Q: The target is single-stranded DNA-binding protein from Alphaproteobacteria: MRISKGKRGFKPTPETIFQSLTLAHDGRSFQGNFDMNRFTLLGNLGSDAAIHSKTNANGEDYEFAMLNLAVTTPEGQGKTRTDWFSIAVFQPHLVDLMKKYGTKGKKLLVEGEMVRSTEGEGEDRRDITKFRIGYGGIIQLLSPSNNASSSEA

The starting binder is: DRARRELRRFLRTAALVLAAIEDEEDRVETARLSFIDLPYILRHLRFSPREGRRAVARLRAIARAAGLDGEEQRRLFRREARRLLREVFGE

Computed backbone of the complex, before any changes:
């Protein structure tokens, strides 16, 4: 009855190793809290960063930026696809970076979080996924020419 | 410490990006742009001048590890480091 021989199905993947190192490096307790919410995108701004002003519930003005990031990937048969991501930037220092350097065509690596939001009323209500660069988010400027995103064979 | 983790994440990402860039001119320019990115992080996280100099030294070491270790390149990044520290700390 006892067949204790494990299969060879436990080979770690790079993602598994990376996640383990990230969690251990963070130094947090892992009992009962293992969730992760992160995106990473590398692409080009399709337009200048749009800077918006709003007022919070305390009457304080704040700025945020909206990015329209074009990410082009292979689709097969020699074709590519371009996906457009609308990304909200809420960290003030990254808003300031986008005000000065967030021009059309700029190549960016961005990291942030996804949130679910309900928009519309009644029958027009829908759940959408929003991309935002909040606490702990990253924007890095890249050279727009022959960087690693070039897929030349 | 949150500030240190955010800076660490930025530097780790910069290292990964530079390692992935095959073209040296693109790699040099991207490294230079990292010196434009970094002051926004240092100012936001309210790092001391000593911590700022340490972060800059790490970014320069990252560039060298990415093969950007020629005399002209070292001089470029030293100039960028000086400009950065002046911009953030008034030095």
């Amino acid at each position: 009855m006892r067949i204790s021989k494990g299969k060879r199905g436990f080979k770690p993947t790079p993602e598994t190793i990376f996640q383990s190192l990230t969690l251990a490096h963070d130094g947090r307790s892992f009992q009962g809290n293992f969730d992760m919410n992160r995106f990473t995108l590398l692409g080009n701004l399709g337009s200048d960063a749009a800077i918006h002003s709003k007022t919070n519930a305390n009457g304080e003005d704040y700025e945020f930026a909206m990015l329209n990031l074009a990410v082009t990937t292979p689709e097969g048969q020699g074709k590519t696809r371009t996906d457009w991501f609308s990304i909200a930037v809420f960290q003030p220092h990254l808003v300031d970076l986008m005000k000065k350097y967030g021009t059309k065509g700029k190549k960016l690596l961005v990291e942030g979080e996804m949130v679910r939001s309900t928009e519309g009323e009644g029958e027009d209500r829908r759940d959408i996924t929003k991309f935002r660069i909040g606490y702990g988010g990253i924007i890095q400027l890249l050279s727009p020419s022959n960087n690693a995103s070039s897929s030349e064979a | 410490d949150r500030a240190r983790r955010e800076l660490r994440r930025f530097l780790r990402t910069a290292a990964l990006v530079l390692a992935a860039i095959e073209d040296e001119e693109d790699r040099v320019e991207t490294a230079r742009l990292s010196f434009i990115d970094l002051p926004y992080i240092l100012r936001h996280l309210r790092f001391s001048p000593r911590e700022g100099r340490r972060a800059v030294a790490r970014l320069r070491a990252i560039a060298r590890a990415a093969g950007l270790d020629g005399e002209e390149q070292r001089r470029l990044f030293r100039r960028e480091a000086r400009r950065l520290l002046r911009e953030v700390f008034g030095e």

A: Every structure and outcome here comes from a prediction model, with nothing measured in a lab.

Q: How would L33R change the binder's interaction with the target?

A: It is predicted to weaken it greatly. L33, on the binder's second helix, rests against target L141 and L142, and with arginine there the model finds no reliable placement. A charge probably suits these greasy side chains poorly.

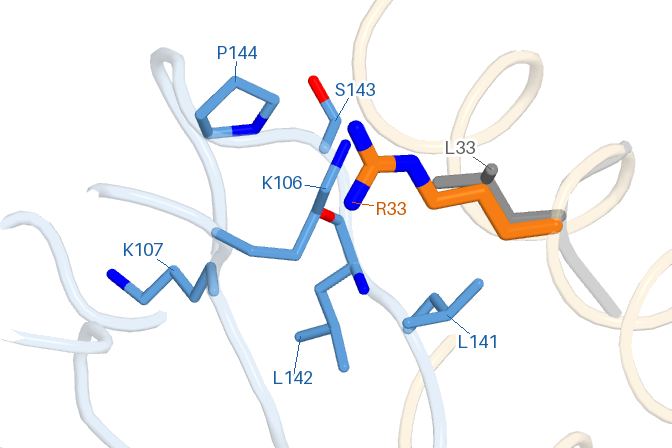
L33R overlaid on the parent's pose near target L141 and L142, with the old side chain gray, the new one orange and target residues blue. These views use one predicted model apiece and draw its polar contacts as dashes; only those that persist from model to model count as bonds in the text.

Q: Would you expect A14H with L16R to loosen the binder's hold?

A: No, the predicted hold tightens, and this becomes the parent sequence. Both are in the first helix: position 14 only grazes target Q140 before and after, and 16 makes no lasting contact. The binder shifts, its R12 pairing with target D26 and its I36 reaching target L141, so the benefit may be indirect.

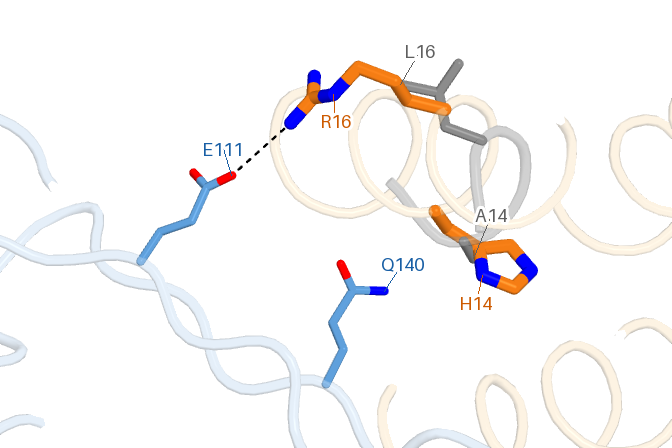
A14H and L16R, with target E111 and Q140.

Q: Is R8Q with R9I affinity-enhancing, affinity-reducing or affinity-neutral?

A: Affinity-reducing, by prediction. Position 8 has no stable contact either way. Isoleucine at 9 still touches target I138 and removes a charge near target R38, but gives up a salt bridge to target E111. Binder R12 loses its bridge too, and these losses may explain the drop.

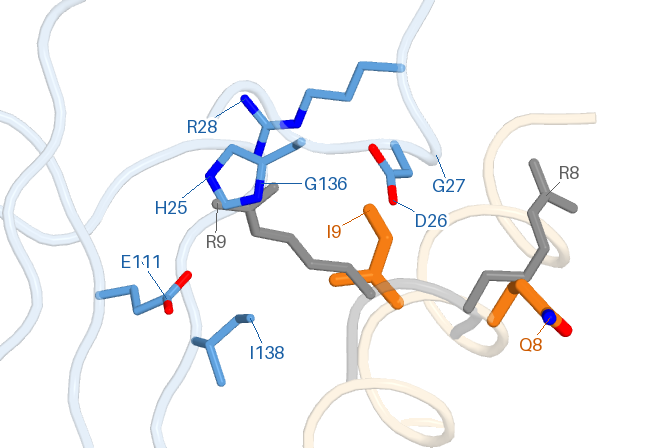
R8Q and R9I, with target residues including E111 and I138.

Q: Say whether E6A with I36R raises binding.

A: It doesn't; predicted binding falls sharply, leaving no dependable complex. Binder E6 only brushes the target, while I36 lies against target Y101 and L141. Putting a charge on that hydrophobic patch is a plausible cause, though the changes are not separated.

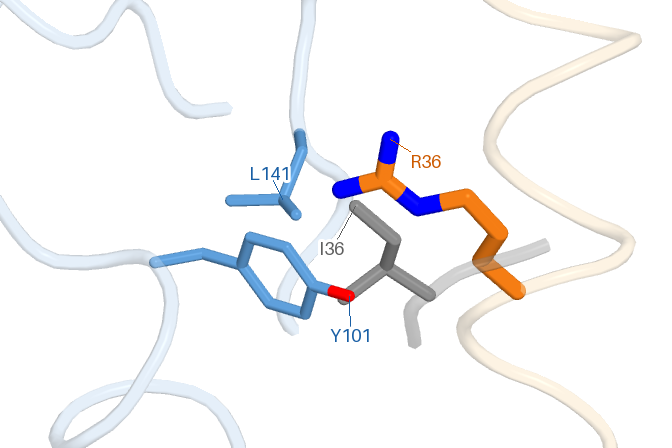
I36R, with target Y101 and L141.

Q: Which binds more strongly, the parent sequence or a variant with R9E, T13S and D26H?

A: The parent, by a wide predicted margin; the variant has no trustworthy pose. R9E turns the partner of target E111 into a like charge, T13S trims a side chain touching target Q140, and D26H replaces a hydrogen-bond partner of target S143. Any could contribute.

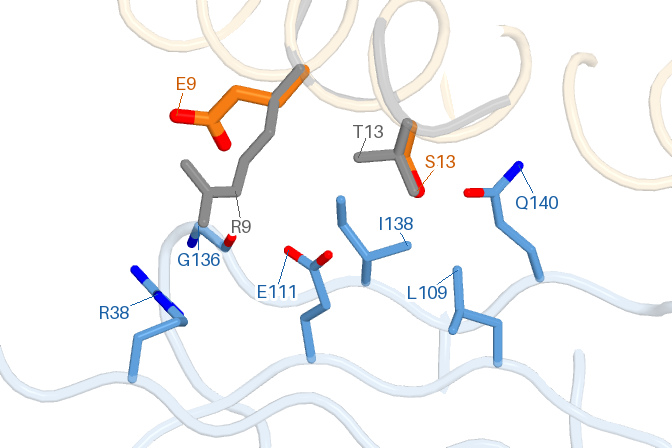
R9E and T13S overlaid on the parent's pose, near target E111, I138 and Q140.

Q: Does R2D with Y40R improve binding, or is it a liability?

A: It's a severe predicted liability, and the model cannot settle on a complex. In the parent, R2 leans on target Y135, and Y40 covers H93, D96, L97 and Y101 on a target helix. Arginine may be a poor substitute for that broad ring.

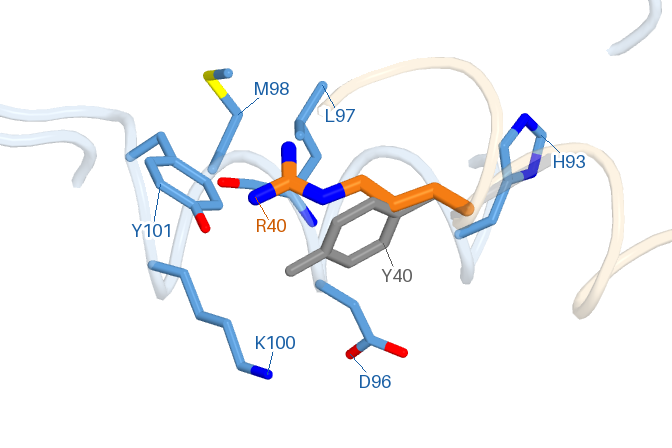
Y40R overlaid on the parent's pose, near target H93, D96, L97 and Y101.

Q: How would E6A with T13V change the interaction?

A: It would weaken it greatly, the model predicts. Position 6 loses its faint contact, and position 13, now lacking a hydroxyl, moves from target Q140 to I138. The binder shifts and its R12 parts from target D26. Neither change can be blamed alone.

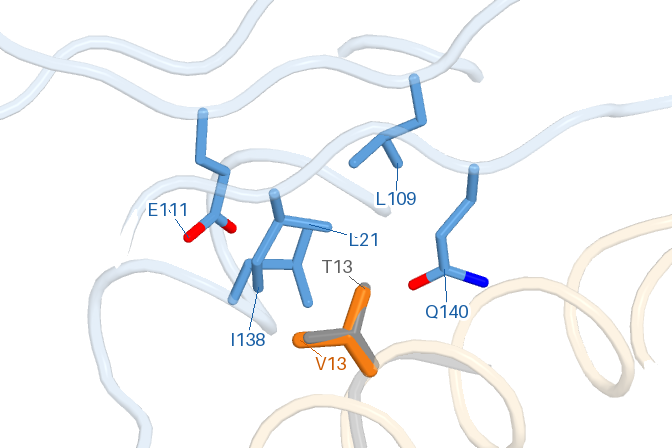
T13V near target I138 and Q140, with the parent overlaid on the variant's pose.

Q: Would you expect Y40F alone to loosen the hold?

A: Yes, the predicted hold loosens drastically, with no credible placement left. Only a hydroxyl is removed from the ring lying on the target helix. It has no evident hydrogen bond to the target, so the contacts don't explain this.

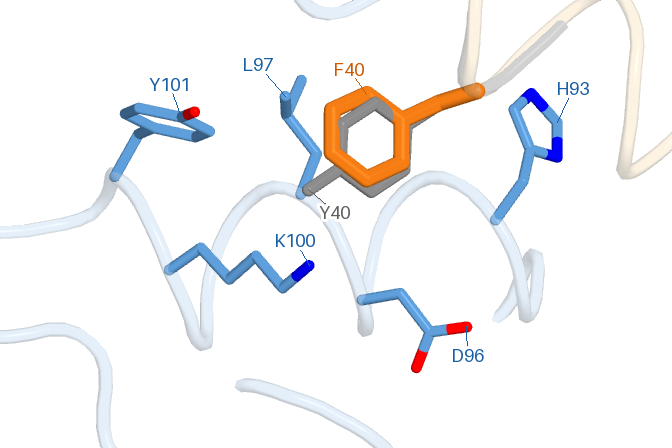
Y40F overlaid on the parent's pose, near target H93, D96, L97 and Y101.

Q: Categorise the combination of T13A, L33R and Y40E.

A: Strongly affinity-reducing in the model, which cannot place the binder reliably. L33R was already damaging alone. T13A also shortens the side chain meeting target Q140, and Y40E swaps a ring for an acid near target D96, but their own costs remain unknown.

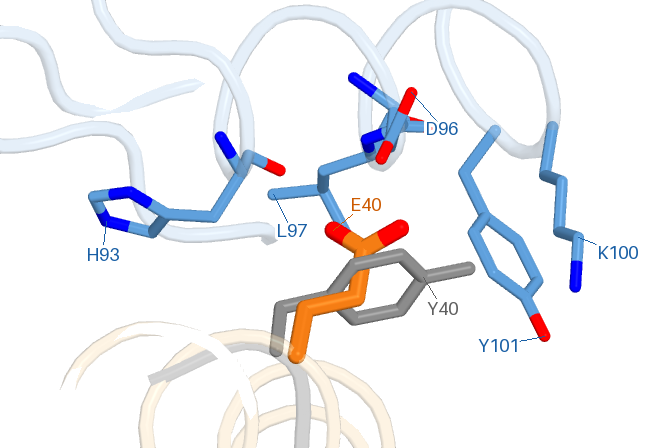
Y40E overlaid on the parent's pose, near target D96, L97 and Y101.

Q: Say whether D37Q raises binding.

A: It does, by prediction, and becomes the parent sequence. D37, in the second helix, hydrogen-bonds to the backbone of target L141. Glutamine bonds to the backbone of both I139 and L141 and touches target L97. Its longer, neutral amide can donate and accept hydrogen bonds, which probably suits this exposed strand. Binder H44 also gains a bond to target D96, while R12 loses its salt bridge.

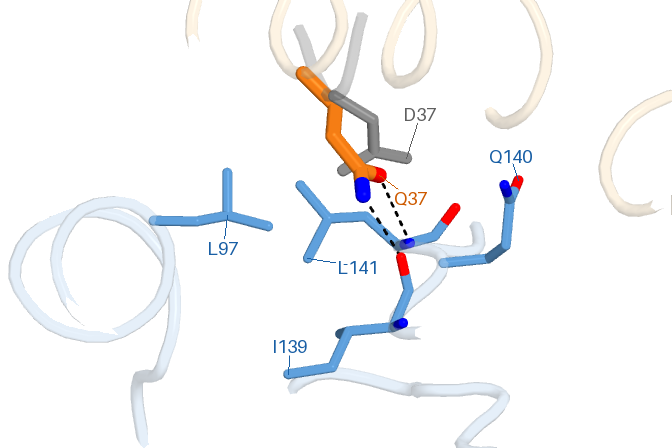
D37Q, with target L97, I139, Q140 and L141.

Q: Rank L33N against the parent sequence.

A: The parent is predicted to bind far more strongly. Asparagine still touches target L141 but loses L142. Together with L33R, this suggests that position 33 needs a hydrophobic side chain spanning both leucines.

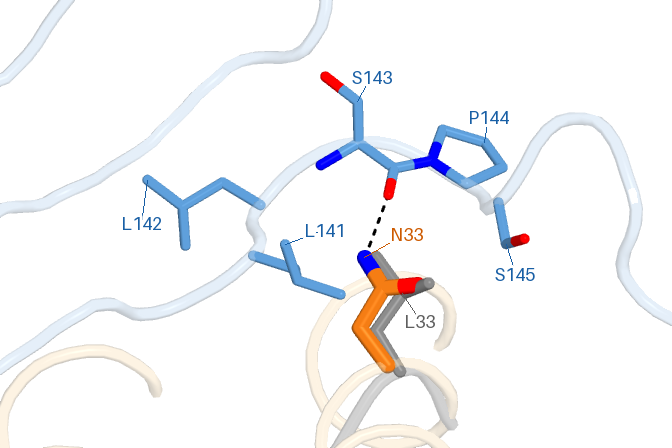
L33N near target L141 and L142, with the parent overlaid on the variant's pose.

Q: Is T30L with Y40F an improvement or a liability?

A: A predicted liability. Leucine at 30 keeps contact with target L142 but loses threonine's hydrogen bond to the target S143 backbone. F40 holds target D96, L97 and Y101 and adds K100. The binder shifts, and its F10 loses a backbone bond to target Q140. The missing bonds may matter, but neither change is isolated here.

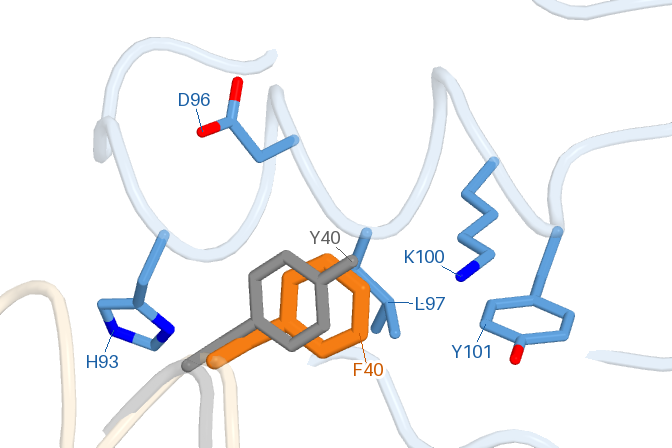
Y40F, with target D96, L97, K100 and Y101.

Q: How would R2A change the interaction?

A: It likely wouldn't, according to the model, and the parent stays. Alanine gives up arginine's contact with target Y135, so this contact at the binder's tip seems dispensable.

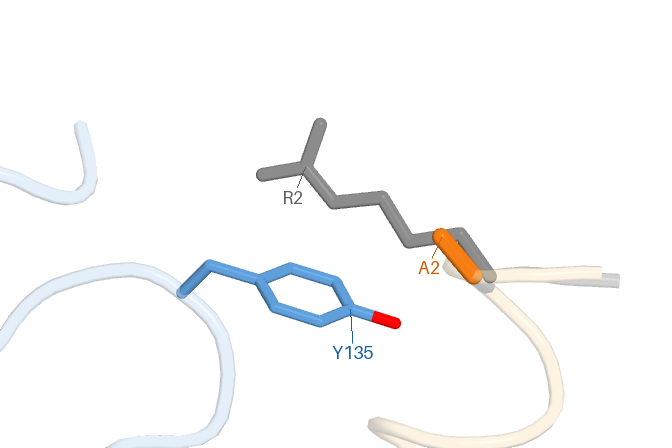
R2A near target Y135, with the parent overlaid on the variant's pose.

Q: Would you expect I21T with I41R to loosen the hold?

A: Yes, it is predicted to loosen. Position 21, in the binder's loop, makes no lasting contact, and arginine at 41 only skims target H93, G137 and I138. Binder R5 loses its bond to target Y135 and E6 its packing on target H93, but other contacts form, leaving the cause unclear.

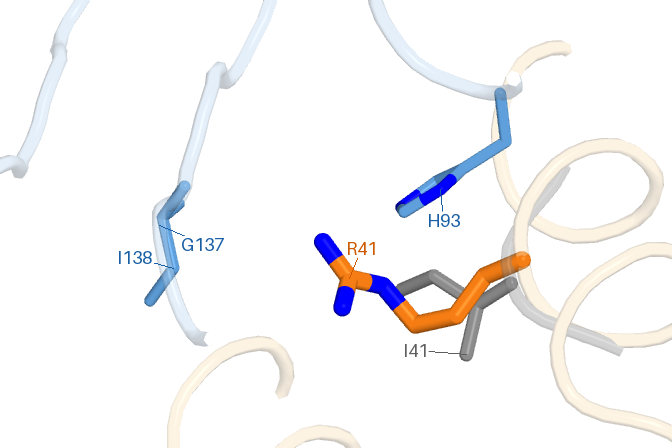
I41R near target H93, G137 and I138, with the parent overlaid on the variant's pose.

Q: How would you categorise E6K?

A: As affinity-reducing in the prediction. Binder E6 hydrogen-bonds to target H93, whereas lysine bonds to the backbone of target Y135. Binder R5 and H44 lose their bonds too, although R9 regains its bridge to target E111. An acid appears to suit this spot better.

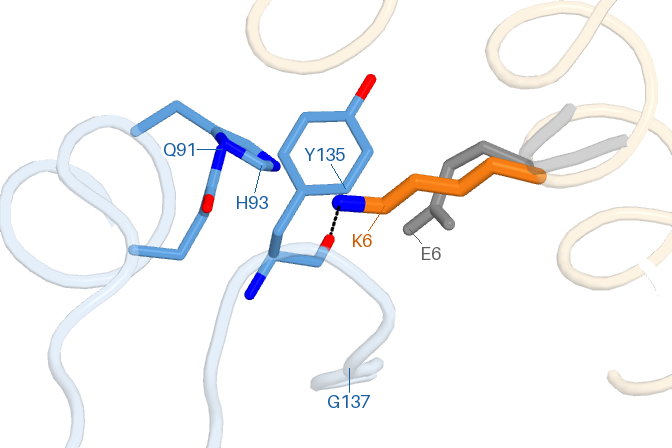
E6K near target H93 and Y135, with the parent overlaid on the variant's pose.

Q: Say whether D26E, Y40F and L45Y together raise binding.

A: They do in the model, giving a new parent sequence. The longer E26 moves from target S143 to S145 and N146, and F40 adds target K100 to the ring's contacts. Where L45 had no stable contact, tyrosine hydrogen-bonds to target Q91 and lies against H93. That added reach may help, but the credit belongs to the set. Y40F, so costly alone in an earlier parent, is accommodated here.

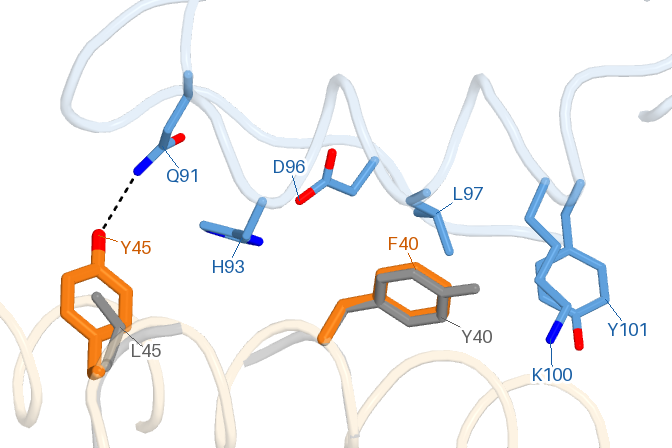
Y40F and L45Y near target Q91, H93, L97 and Y101, with the previous parent overlaid on the variant's pose.

Q: Rank a variant with E22D, E25L and I41L against the parent sequence.

A: The parent is far stronger by prediction, and the variant's position is uncertain. Binder E22 has no lasting contact, but leucine cannot replace E25's hydrogen bond to target N146, and I41L reshapes a side chain touching target H93. Either might matter.

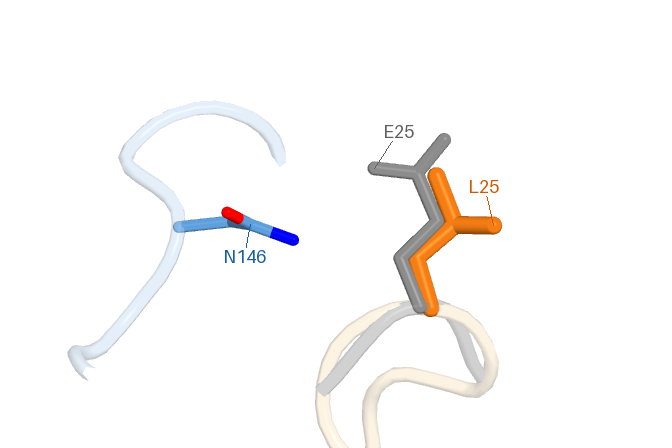
E25L overlaid on the parent's pose, near target N146.

Q: Does R2N with E26D improve binding, or is it a liability?

A: Neither; it's predicted to be neutral, and the parent stays. N2 keeps contact with target Y135 and adds a hydrogen bond, while D26 trades target S145 and N146 for S143. Either acid seems workable at 26.

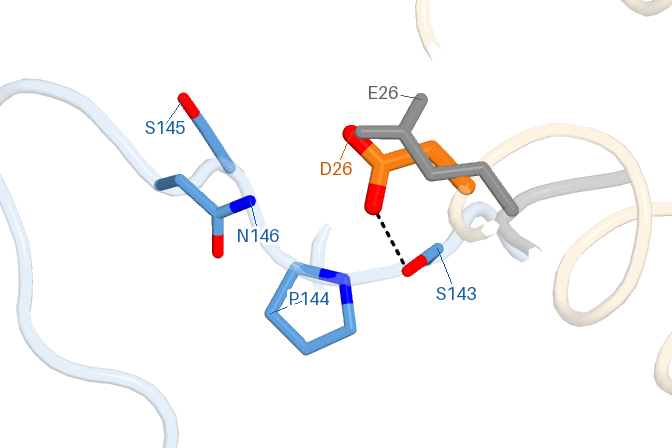
E26D, with target S143, P144, S145 and N146.

Q: Which design comes out best overall?

A: The one carrying A14H, L16R, D26E, D37Q, Y40F and L45Y, predicted to bind far better than the start: DRARRELRRFLRTHARVLAAIEDEEERVETARLSFIQLPFILRHYRFSPREGRRAVARLRAIARAAGLDGEEQRRLFRREARRLLREVFGE

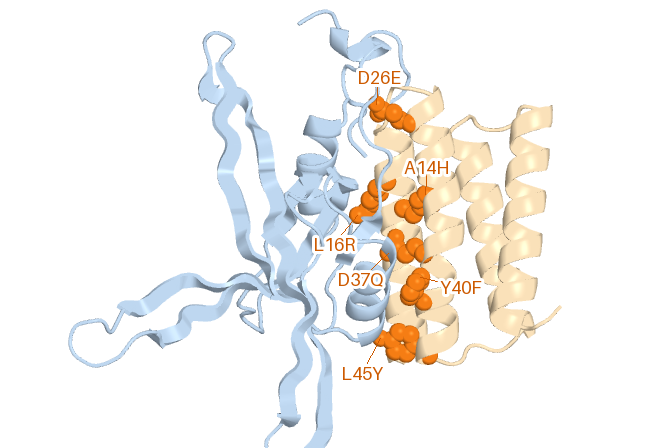
The final complex, with the target pale blue, the binder pale orange and side chains that differ from the start as orange spheres.

Q: What does this target want from a binder?

A: The predictions favor a second helix that covers the target's hydrophobic patch and hydrogen-bonds to its exposed backbone. That means leucine at binder position 33 against target L141 and L142, and glutamine at 37 bonding to the target I139 and L141 backbone, the best-isolated preferences. Less certainly, they favor isoleucine at 36 and an aromatic ring at 40 against target Y101, with the choice of ring depending on the surrounding sequence.

Around that core, the favored binder has T30 bonding to target S143, acids at 25 and 26 by the target's S143 to N146 loop, and Y45 reaching target Q91 and H93. Its first helix keeps an acid at 6, with R9 and T13 along target I138 and Q140, while position 2 is tolerant.

The predictions argue against arginine or asparagine at 33 and lysine at 6. Charges at 36 or 40 and replacements of R9 or T13 also look risky, though they appear only alongside other changes.